The target was the CheW-like domain of the sensor histidine kinase CheAY from Helicobacter pylori.

Target sequence: IIQALLVGVQEEYYAIPLSSVLETVRISQDEIYTVDGKSVLRLRDEVLSLVRLSDIFKVDAILESNSDVYVVIIGLADQKIGVIVDYLIGQEEVVIKSLGYYLKNTRGIAGATVRGDGKITLIVDVGAMMDMAKS

Starting antibody Fv, numbered sequentially along each chain: VH: QVQLVQSGAEVKKPGASVKVSCKASGYTFPSDAIHWVRQAPGQGLEWMGRIFPKGGYTKYAPRLQDRVTMTRDTSTSTVYMELSSLRSEDTAVYYCARGMFETGPEYWGQGTTVTVSS VL: DVVMTQSPLSLPVTLGQPASISCKSSQSLVNFNGDNALHWFQQRPGQSPRRLIYKGSNRSSGVPDRFSGSGSGTDFTLKISRVEAEDVGVYYCMQTLLTPYTFGQGTRLEIK

The two are predicted to dock like this:
Amino acid sequence: IIQALLVGVQEEYYAIPLSSVLETVRISQDEIYTVDGKSVLRLRDEVLSLVRLSDIFKVDAILESNSDVYVVIIGLADQKIGVIVDYLIGQEEVVIKSLGYYLKNTRGIAGATVRGDGKITLIVDVGAMMDMAKS
Amino acid sequence: QVQLVQSGAEVKKPGASVKVSCKASGYTFPSDAIHWVRQAPGQGLEWMGRIFPKGGYTKYAPRLQDRVTMTRDTSTSTVYMELSSLRSEDTAVYYCARGMFETGPEYWGQGTTVTVSS
Amino acid sequence: DVVMTQSPLSLPVTLGQPASISCKSSQSLVNFNGDNALHWFQQRPGQSPRRLIYKGSNRSSGVPDRFSGSGSGTDFTLKISRVEAEDVGVYYCMQTLLTPYTFGQGTRLEIK
């Protein structure tokens, strides 16, 4: 059982371990720019590397350039990155199930929990997110 | 202008079920939750649960979770709350309300009176 | 469950005078963003609730500036600087930090 921040991309929901969440911000997509092929955001005198959750999990993210998005800022040790999502659902207590056969080959997944409708919500692997932002 | 319009008043017998609808109009941003809150006569407000209409994610108050079901019909911009195994204590005005968790329910429906009597 | 305790439960006030309503939570309502997940609602007689204040201190659109919210963590206050006849009703605080979301018992404001 962990506390998590539940987020949405299109019609899918993901859980980010709350222990790794530093803050969230709402930004315009115009505030995202590219350095050496990587998305970044300038926030309070820092430049944050960004990863899009939709890209990681191959979800079709049809966002207009003038749409706002949320950035979940996560940290591990002395590093931090931003994870771009479509919406924030809220913090919830989730029960982690061990990775099943279905989840074995999915990079970026630490586990799963079952939604109230019986569907699976995937718990994000923060370490993997950090690694993806570096590459 | 956002409006939430609820279905009309209901009178039910104990043991029956009731299904209340909440239709959104003027609503252009689907990321908000729809909450259900009830108020027994002369009493305060009780949160029953919420649904995110996009995706259908639900969370119910533990006191009610084995009797309440919330659903949505995205084609009609309508959410539903169904409460089963009704008791006289379920007599209340039932509200739907829209809002994000950060800001709480901002827009409220007009309320639906449900009376449970023998 | 987070318990929300309001005081007073009954608040008779003379027109034009200030009013103050307290709301105390059983645990801190500061969320991961540093915001207070505490909101205030007004319910006039025979009407649906109306949000007055969100995140402890932010006034909703269309709410007169005589309404203000303050406090942080576990202790919150709603103030009305000069009570008007239209302010009669019941006032509720609500937390949205942890489900089940919970309300205070309500404070009935009356003109004496």

All structures and binding outcomes described here were computed predictions, not laboratory measurements.

Round 1 introduced VH p.Phe101Leu in CDR-H3, and predicted binding was weaker. The phenylalanine had rested against target Leu88, Ile89 and Gly90, whereas leucine only grazed the stretch from Ile89 to Glu92. The antibody shifted, and VL Asn33 lost its hydrogen bonds to target Thr24. Leucine probably fitted this patch less well despite being hydrophobic. The starting antibody remained the working design.

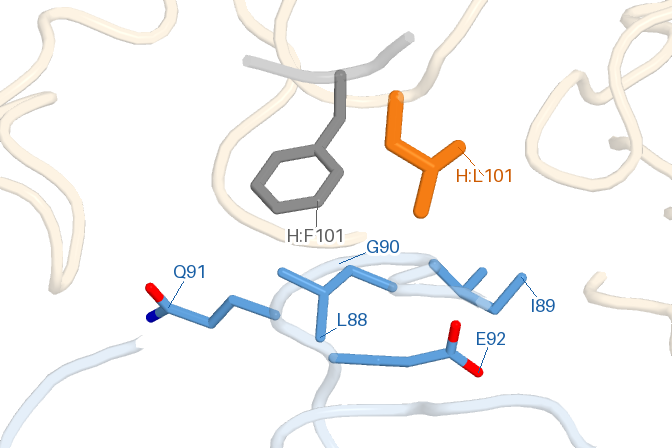
VH p.Phe101Leu is shown with the old side chain in gray, the new one in orange and target residues Leu88 to Glu92 in blue. In every panel, a dashed line is a polar contact in that particular model; some don't hold up in repeat predictions, and the text doesn't count them.

In round 2, VL p.Leu97Ser in CDR-L3 left predicted binding about the same and was not kept. Leucine had only brushed target Gln91, and the smaller, polar serine made no lasting contact, so there was apparently little to lose.

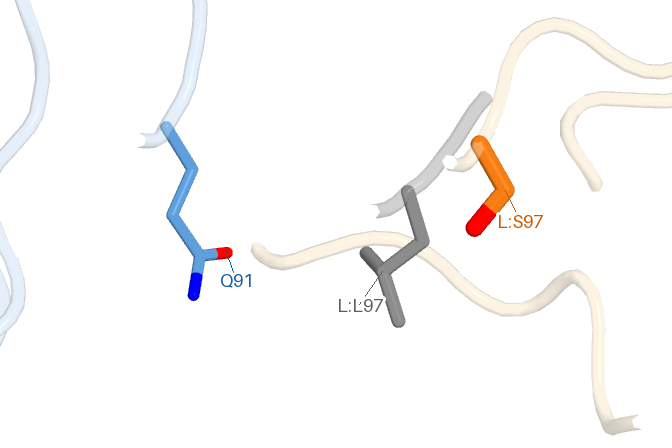
VL p.Leu97Ser is shown beside target Gln91.

Round 3 tested VH p.Gly55His in CDR-H2, which was expected to hurt binding severely and was discarded. Glycine had lain lightly against target Glu11, Tyr13 and Arg115. With histidine, the antibody could not be placed reliably. The ring may have lacked room, or the loop may have needed glycine's backbone flexibility.

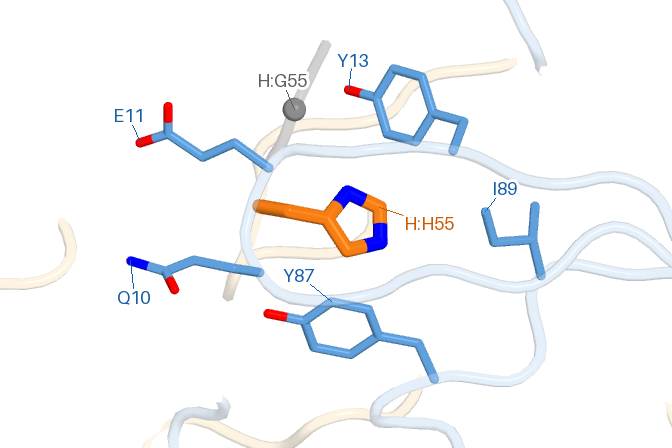
VH p.Gly55His appears with target Gln10, Glu11, Tyr13, Tyr87 and Ile89.

The substitution in round 4, VH p.Tyr57Trp in CDR-H2, made little difference to predicted binding. Tyrosine had contacted target Leu6, Tyr13, Glu92 and Arg115, with a hydrogen bond to Glu92. In a shifted pose, tryptophan met target Gly8, Glu11, Glu12, Tyr13, Tyr87 and Ile89. The larger ring seemed to exchange one useful surface for another, and tyrosine was retained.

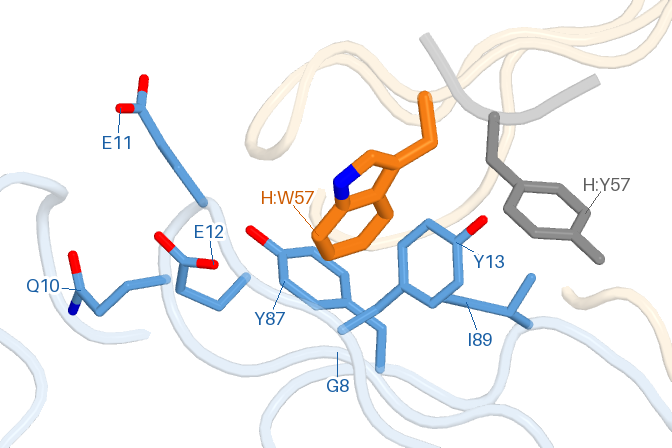
VH p.Tyr57Trp is drawn among target residues including Glu11, Tyr13, Tyr87 and Ile89.

Round 5 made VH p.Met100Leu in CDR-H3, and predicted binding became stronger. Methionine had skimmed target Tyr70, while leucine settled against target Arg26, whose side chain offers a hydrocarbon stem below its charged tip. Nearby, VH Glu102 gained a hydrogen bond to target Tyr70. Either change could have contributed, and the substitution entered the working design.

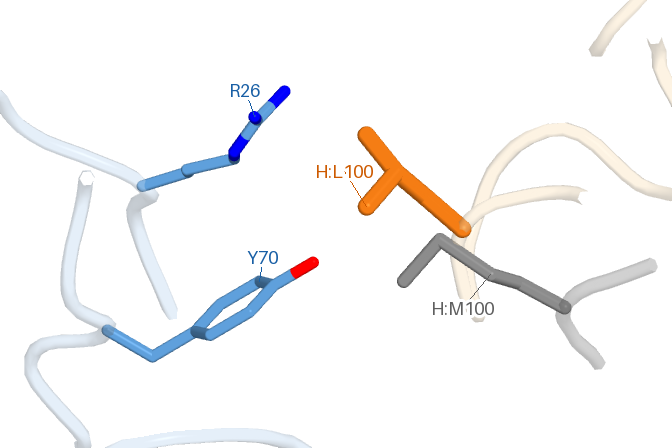
VH p.Met100Leu is shown with target Arg26 and Tyr70.

With VH p.Ser31Val in CDR-H1, round 6 gave essentially unchanged predicted binding. Both residues lay against target Tyr87, so the more hydrophobic valine found no new partner. VH Lys59 gained a salt bridge to target Glu92, while VH Phe52 lost contact with target Leu88. Serine stayed.

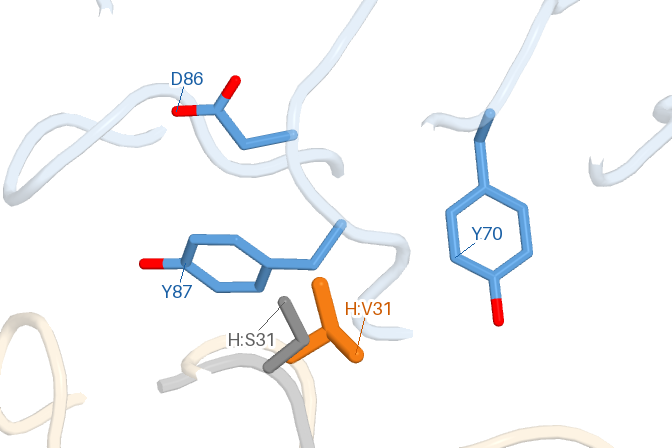
VH p.Ser31Val appears beside target Tyr70, Asp86 and Tyr87.

In round 7, VH p.Phe52Val in CDR-H2 weakened predicted binding and was dropped. The aromatic ring had covered Tyr87, Leu88 and Ile89 on a target strand, but valine made only glancing contact with target Tyr13, Tyr87 and Ile89. It was probably too short to bury this hydrophobic surface.

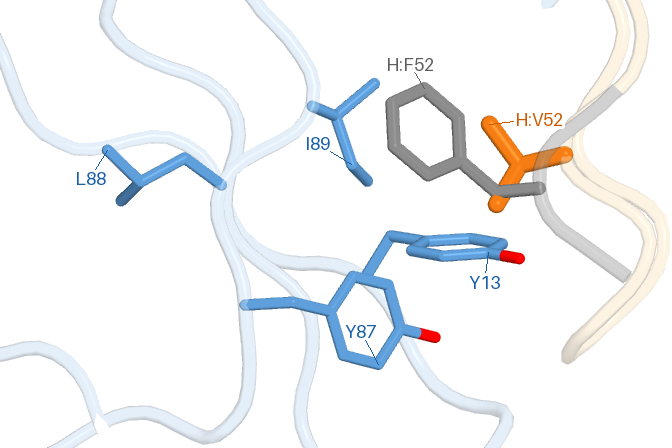
VH p.Phe52Val is drawn with target Tyr13, Tyr87, Leu88 and Ile89.

Round 8 introduced VH p.Glu102Trp in CDR-H3, a substitution expected to hurt binding. Glutamate had touched target Tyr70 and formed a hydrogen bond with it. Tryptophan leaned on target Leu88 instead, while VH Phe101 lost that same residue and VH Leu100 lost target Arg26. The bulky ring may have displaced its neighbors as well as removing a polar contact. Glutamate was kept.

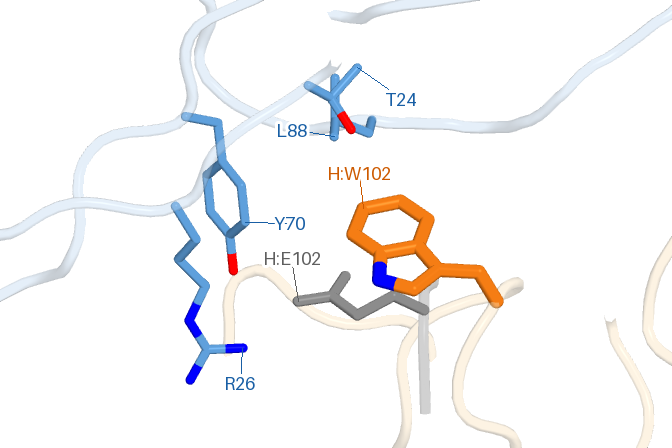
VH p.Glu102Trp is shown with target Thr24, Arg26, Tyr70 and Leu88.

For VH p.Tyr57Thr in round 9, predicted binding was weaker. Threonine preserved the backbone hydrogen bond to target Tyr13 and the contacts with Tyr13 and Ile89, but no longer reached target Leu6 or Glu92. Since tryptophan had been tolerated, lost hydrophobic bulk was a plausible cause. The working design kept tyrosine.

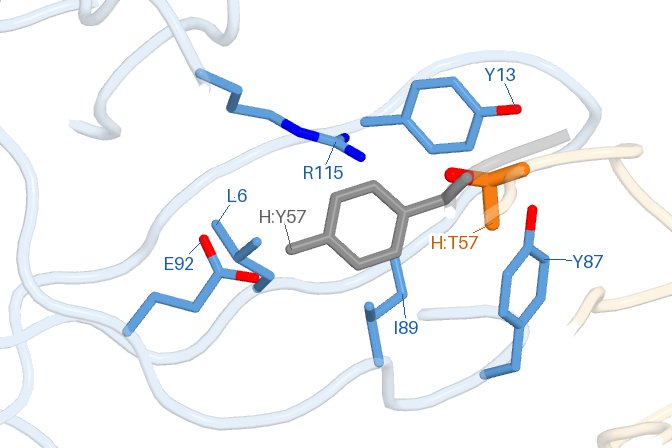
VH p.Tyr57Thr appears among target residues including Leu6, Tyr13, Ile89 and Glu92.

Round 10 placed VL p.Asn33Arg in CDR-L1; predicted binding weakened, and it was set aside. Arginine reproduced asparagine's hydrogen bonds to target Thr24 but gave up contact with target Glu23. Elsewhere, VH Phe52 lost target Tyr87 and Leu88, and VH Leu100 lost target Arg26. Accommodating the longer side chain may have loosened the heavy chain's fit.

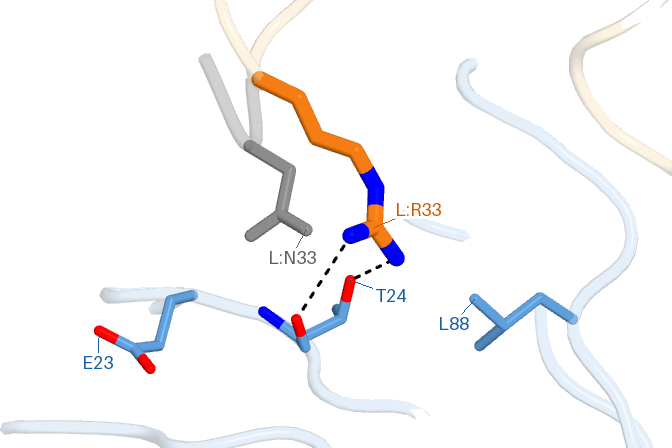
VL p.Asn33Arg is drawn beside target Glu23, Thr24 and Leu88.

In round 11, VH p.Leu100Gln was expected neither to help nor to hurt, and was not adopted. Like leucine, glutamine lay against target Arg26, suggesting that the site accepted a polar side chain too. Target Tyr70 lost its hydrogen bond to VH Glu102 but gained one to VH Asp32, which also formed a salt bridge with target Arg26.

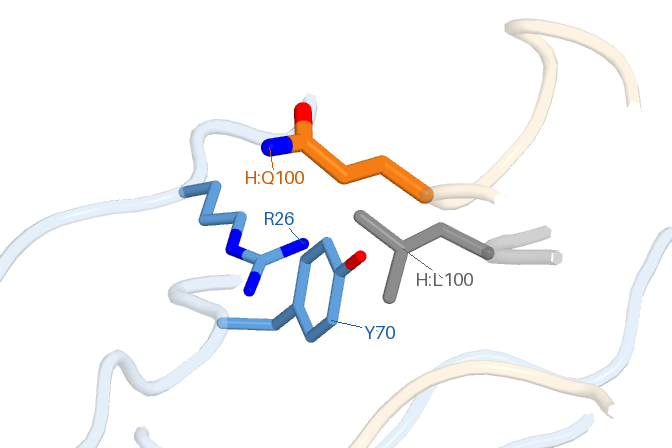
VH p.Leu100Gln is shown with target Arg26 and Tyr70.

Round 12 combined VH p.Lys54Arg and p.Gly55Glu in CDR-H2 with VH p.Glu102Gly in CDR-H3, and predicted binding was far weaker. Previously, VH Lys54 had contacted target Gln10 and Tyr87 and paired with the negative charge of Asp86. The VH Gly55 backbone had hydrogen-bonded to target Tyr13, and VH Glu102 to target Tyr70. The variant had no trustworthy binding arrangement and was discarded. Round 3 made the loss of glycine a suspect, but the effects could not be separated.

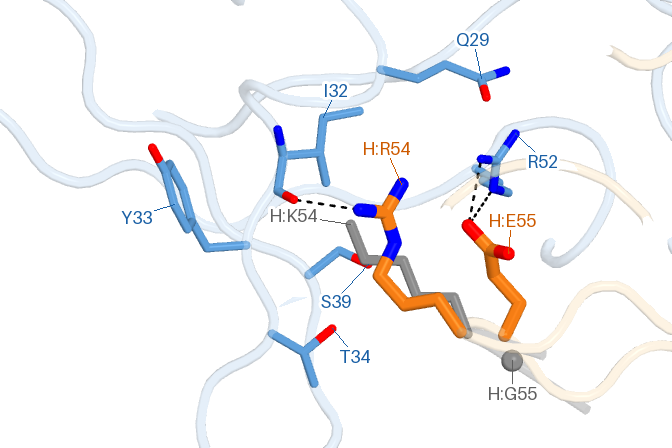
VH p.Lys54Arg and p.Gly55Glu are shown near target residues including Gln29, Tyr33 and Arg52, with the earlier binder superimposed on the new pose.

Round 13 tested VH p.Gly55Asp alone, which was expected to hurt binding greatly. Where glycine had made its backbone hydrogen bond to target Tyr13, aspartate gave no dependable model of the complex. Similar outcomes with histidine and aspartate pointed to limited space or backbone geometry more than to charge. Glycine remained.

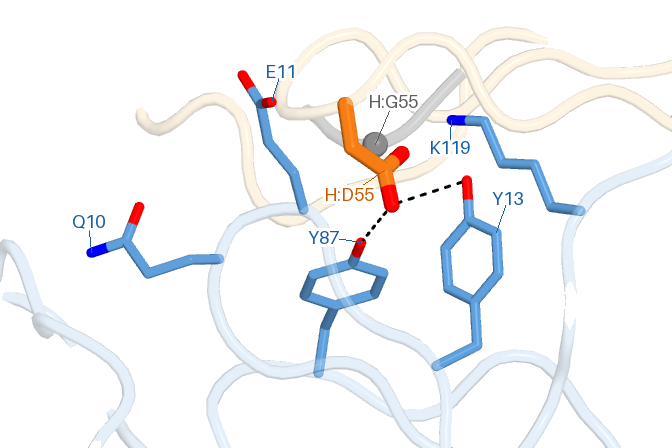
VH p.Gly55Asp appears with target Gln10, Glu11, Tyr13, Tyr87 and Lys119.

After VH p.Leu100Thr in round 14, predicted binding was much as before, and leucine stayed. The shorter threonine lost target Arg26 and only brushed Tyr70. VH Asp32 again engaged both of those residues, perhaps compensating. Direct contact between VH position 100 and the arginine therefore seemed dispensable.

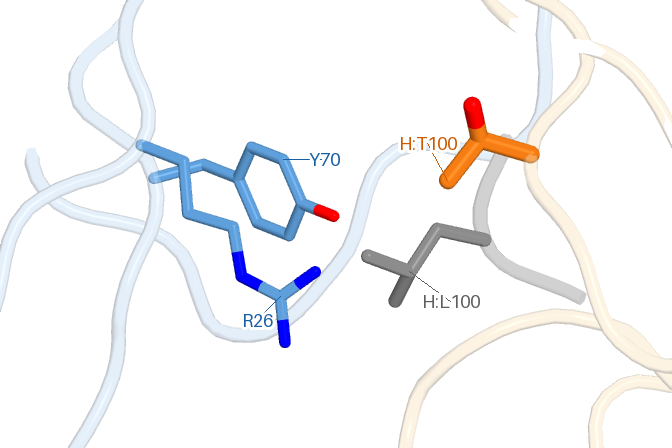
VH p.Leu100Thr is drawn with target Arg26 and Tyr70.

Round 15 made VH p.Tyr57Ile, with no appreciable change in predicted binding. Isoleucine sat against target Tyr13 and Tyr87, without tyrosine's reach to Leu6 or its hydrogen bond to Glu92. Taken with tryptophan and threonine, this suggested that a substantial hydrophobic side chain mattered more than an aromatic ring or a hydroxyl. The substitution was not carried forward.

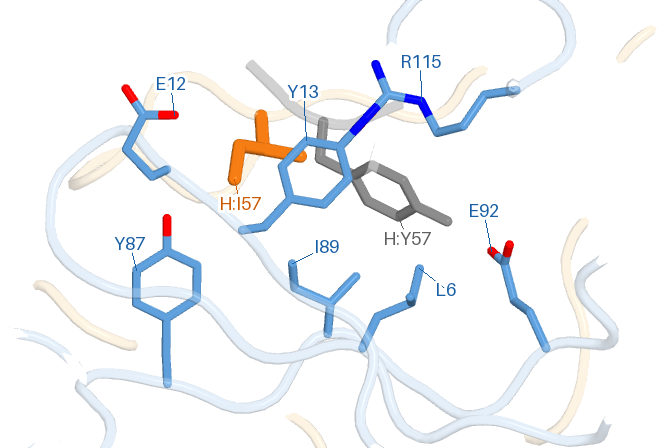
VH p.Tyr57Ile is shown among target residues including Leu6, Tyr13, Tyr87 and Glu92.

In round 16, VH p.Arg50Ile in CDR-H2 strengthened predicted binding and joined the working design. Arginine had donated a hydrogen bond to the backbone of target Ile89, whereas isoleucine had no persistent target contact. The gains lay elsewhere: salt bridges linked VH Lys59 to target Glu92 and framework VH Arg72 to target Glu11, and VL Phe32 made a backbone hydrogen bond to target Gln91. Removing the long, charged side chain may have let the surrounding interface settle more favorably.

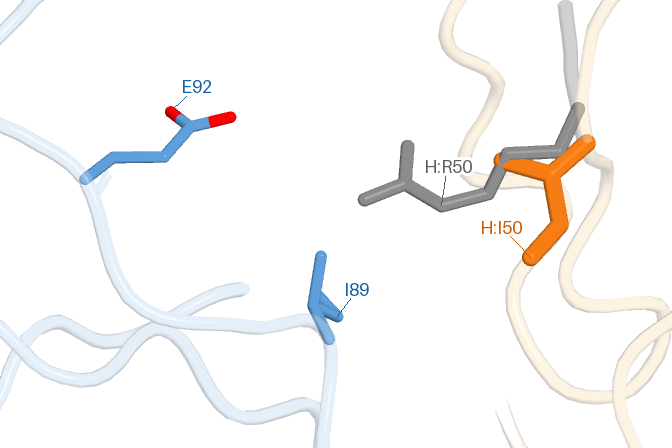
VH p.Arg50Ile appears beside target Ile89 and Glu92.

Round 17 introduced VH p.Pro30Arg in CDR-H1, and predicted binding held about level. Proline had grazed target Glu64, and arginine made similarly faint contact with target Asn66, Ser67 and Asp68. The position appeared peripheral, and proline was retained.

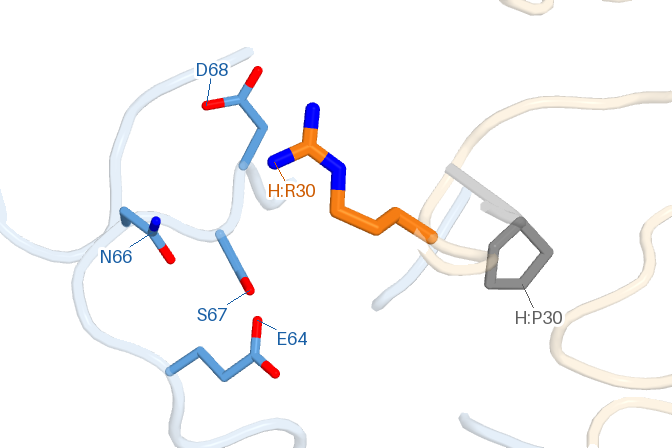
VH p.Pro30Arg is drawn with target Glu64, Asn66, Ser67 and Asp68.

Round 18 combined VH p.Thr28Gln and p.Ser31Leu in CDR-H1 with VH p.Phe101Ile in CDR-H3, giving slightly stronger predicted binding. VH Gln28 lost threonine's faint contact with target Asn66. VH Leu31 rested on target Asp68 and Tyr70, where serine had only skimmed Arg26. VH Ile101 kept target Leu88 but relinquished Ile89 and Gly90, and VL Phe32 lost its hydrogen bond to target Gln91. The leucine's added surface might have offset these losses, but no substitution was tested alone. All three passed into the working design.

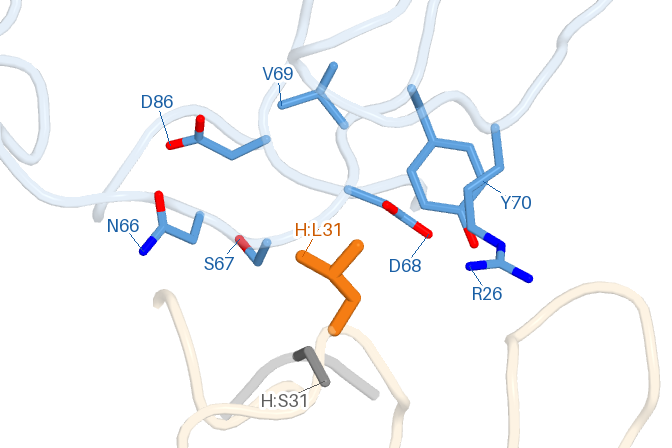
VH p.Ser31Leu is shown among target residues including Arg26, Asp68 and Tyr70.

Round 19 combined VH p.Leu31His and p.Leu100Tyr with VL p.Tyr101His in CDR-L3, leaving predicted binding about the same. VH His31 exchanged contact with target Asp68 and Tyr70 for hydrogen bonds to Ser67 and the Asp86 backbone. VH Tyr100 reached target Tyr70 as well as Arg26, while VL His101 lost a light contact with target Ile89. Hydrogen bonds to target Arg115 and the salt bridge to target Glu92 disappeared, possibly canceling the gains. None of these substitutions was kept.

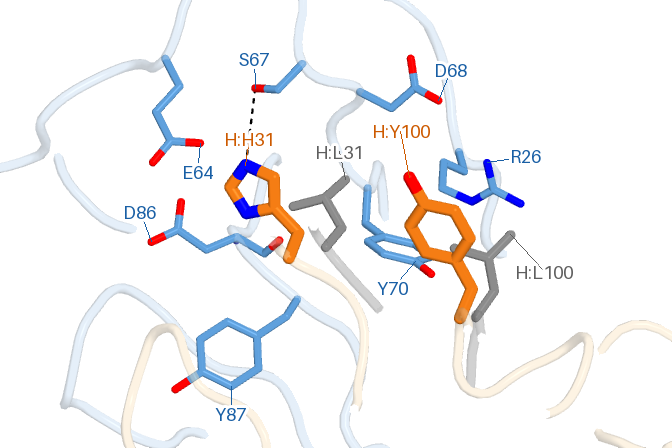
VH p.Leu31His and p.Leu100Tyr appear with target residues including Arg26, Ser67, Tyr70 and Asp86.

The best design overall came from round 18 and carried VH p.Thr28Gln, p.Ser31Leu, p.Arg50Ile, p.Met100Leu and p.Phe101Ile, with VL unchanged. Its predicted binding was far stronger than that of the starting antibody, and its interface was modeled with confidence.

Final sequence: VH: QVQLVQSGAEVKKPGASVKVSCKASGYQFPLDAIHWVRQAPGQGLEWMGIIFPKGGYTKYAPRLQDRVTMTRDTSTSTVYMELSSLRSEDTAVYYCARGLIETGPEYWGQGTTVTVSS VL: DVVMTQSPLSLPVTLGQPASISCKSSQSLVNFNGDNALHWFQQRPGQSPRRLIYKGSNRSSGVPDRFSGSGSGTDFTLKISRVEAEDVGVYYCMQTLLTPYTFGQGTRLEIK

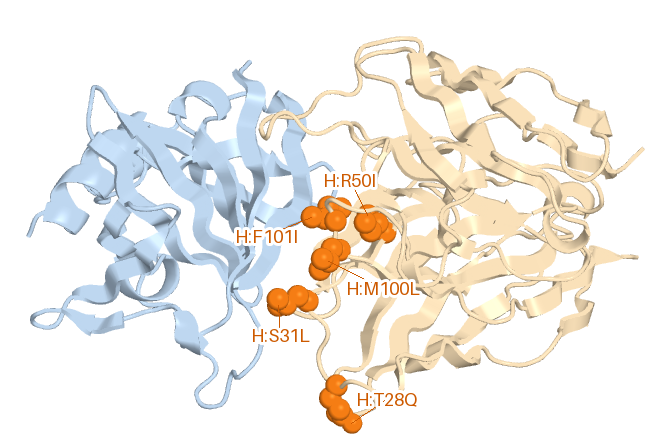
The whole final complex is shown with the target in pale blue, the binder in pale orange and the side chains that differ from the start as orange spheres.

For this target, the predictions favored hydrophobic cover over the strand residues Tyr13, Tyr87, Leu88 and Ile89. That meant phenylalanine over valine at VH 52, and a sizeable side chain such as tyrosine, tryptophan or isoleucine at VH 57. At VH 101, phenylalanine and isoleucine both reached target Leu88, although isoleucine was tested only in combination. VL Phe32 covered a further patch at target Leu5, Leu18, Val21 and Thr24, but was never varied.

Around this core, the favored design placed compact polar partners: VH Glu102 at target Tyr70 and VL Asn33 at target Thr24. Isoleucine was preferred to arginine at VH 50, accompanied by salt bridges from VH Lys59 and Arg72 to target Glu92 and Glu11, respectively. At VH 100, leucine was preferred to methionine, with glutamine and threonine about equal to leucine, and VH 31 also tolerated varied chemistry.

The predictions argued most strongly against replacing VH Gly55, whose backbone bonded to target Tyr13. They also disfavored shrinking VH 52 to valine or VH 57 to threonine, placing leucine at VH 101, and putting bulky replacements at the hydrogen-bonding positions VH 102 and VL 33.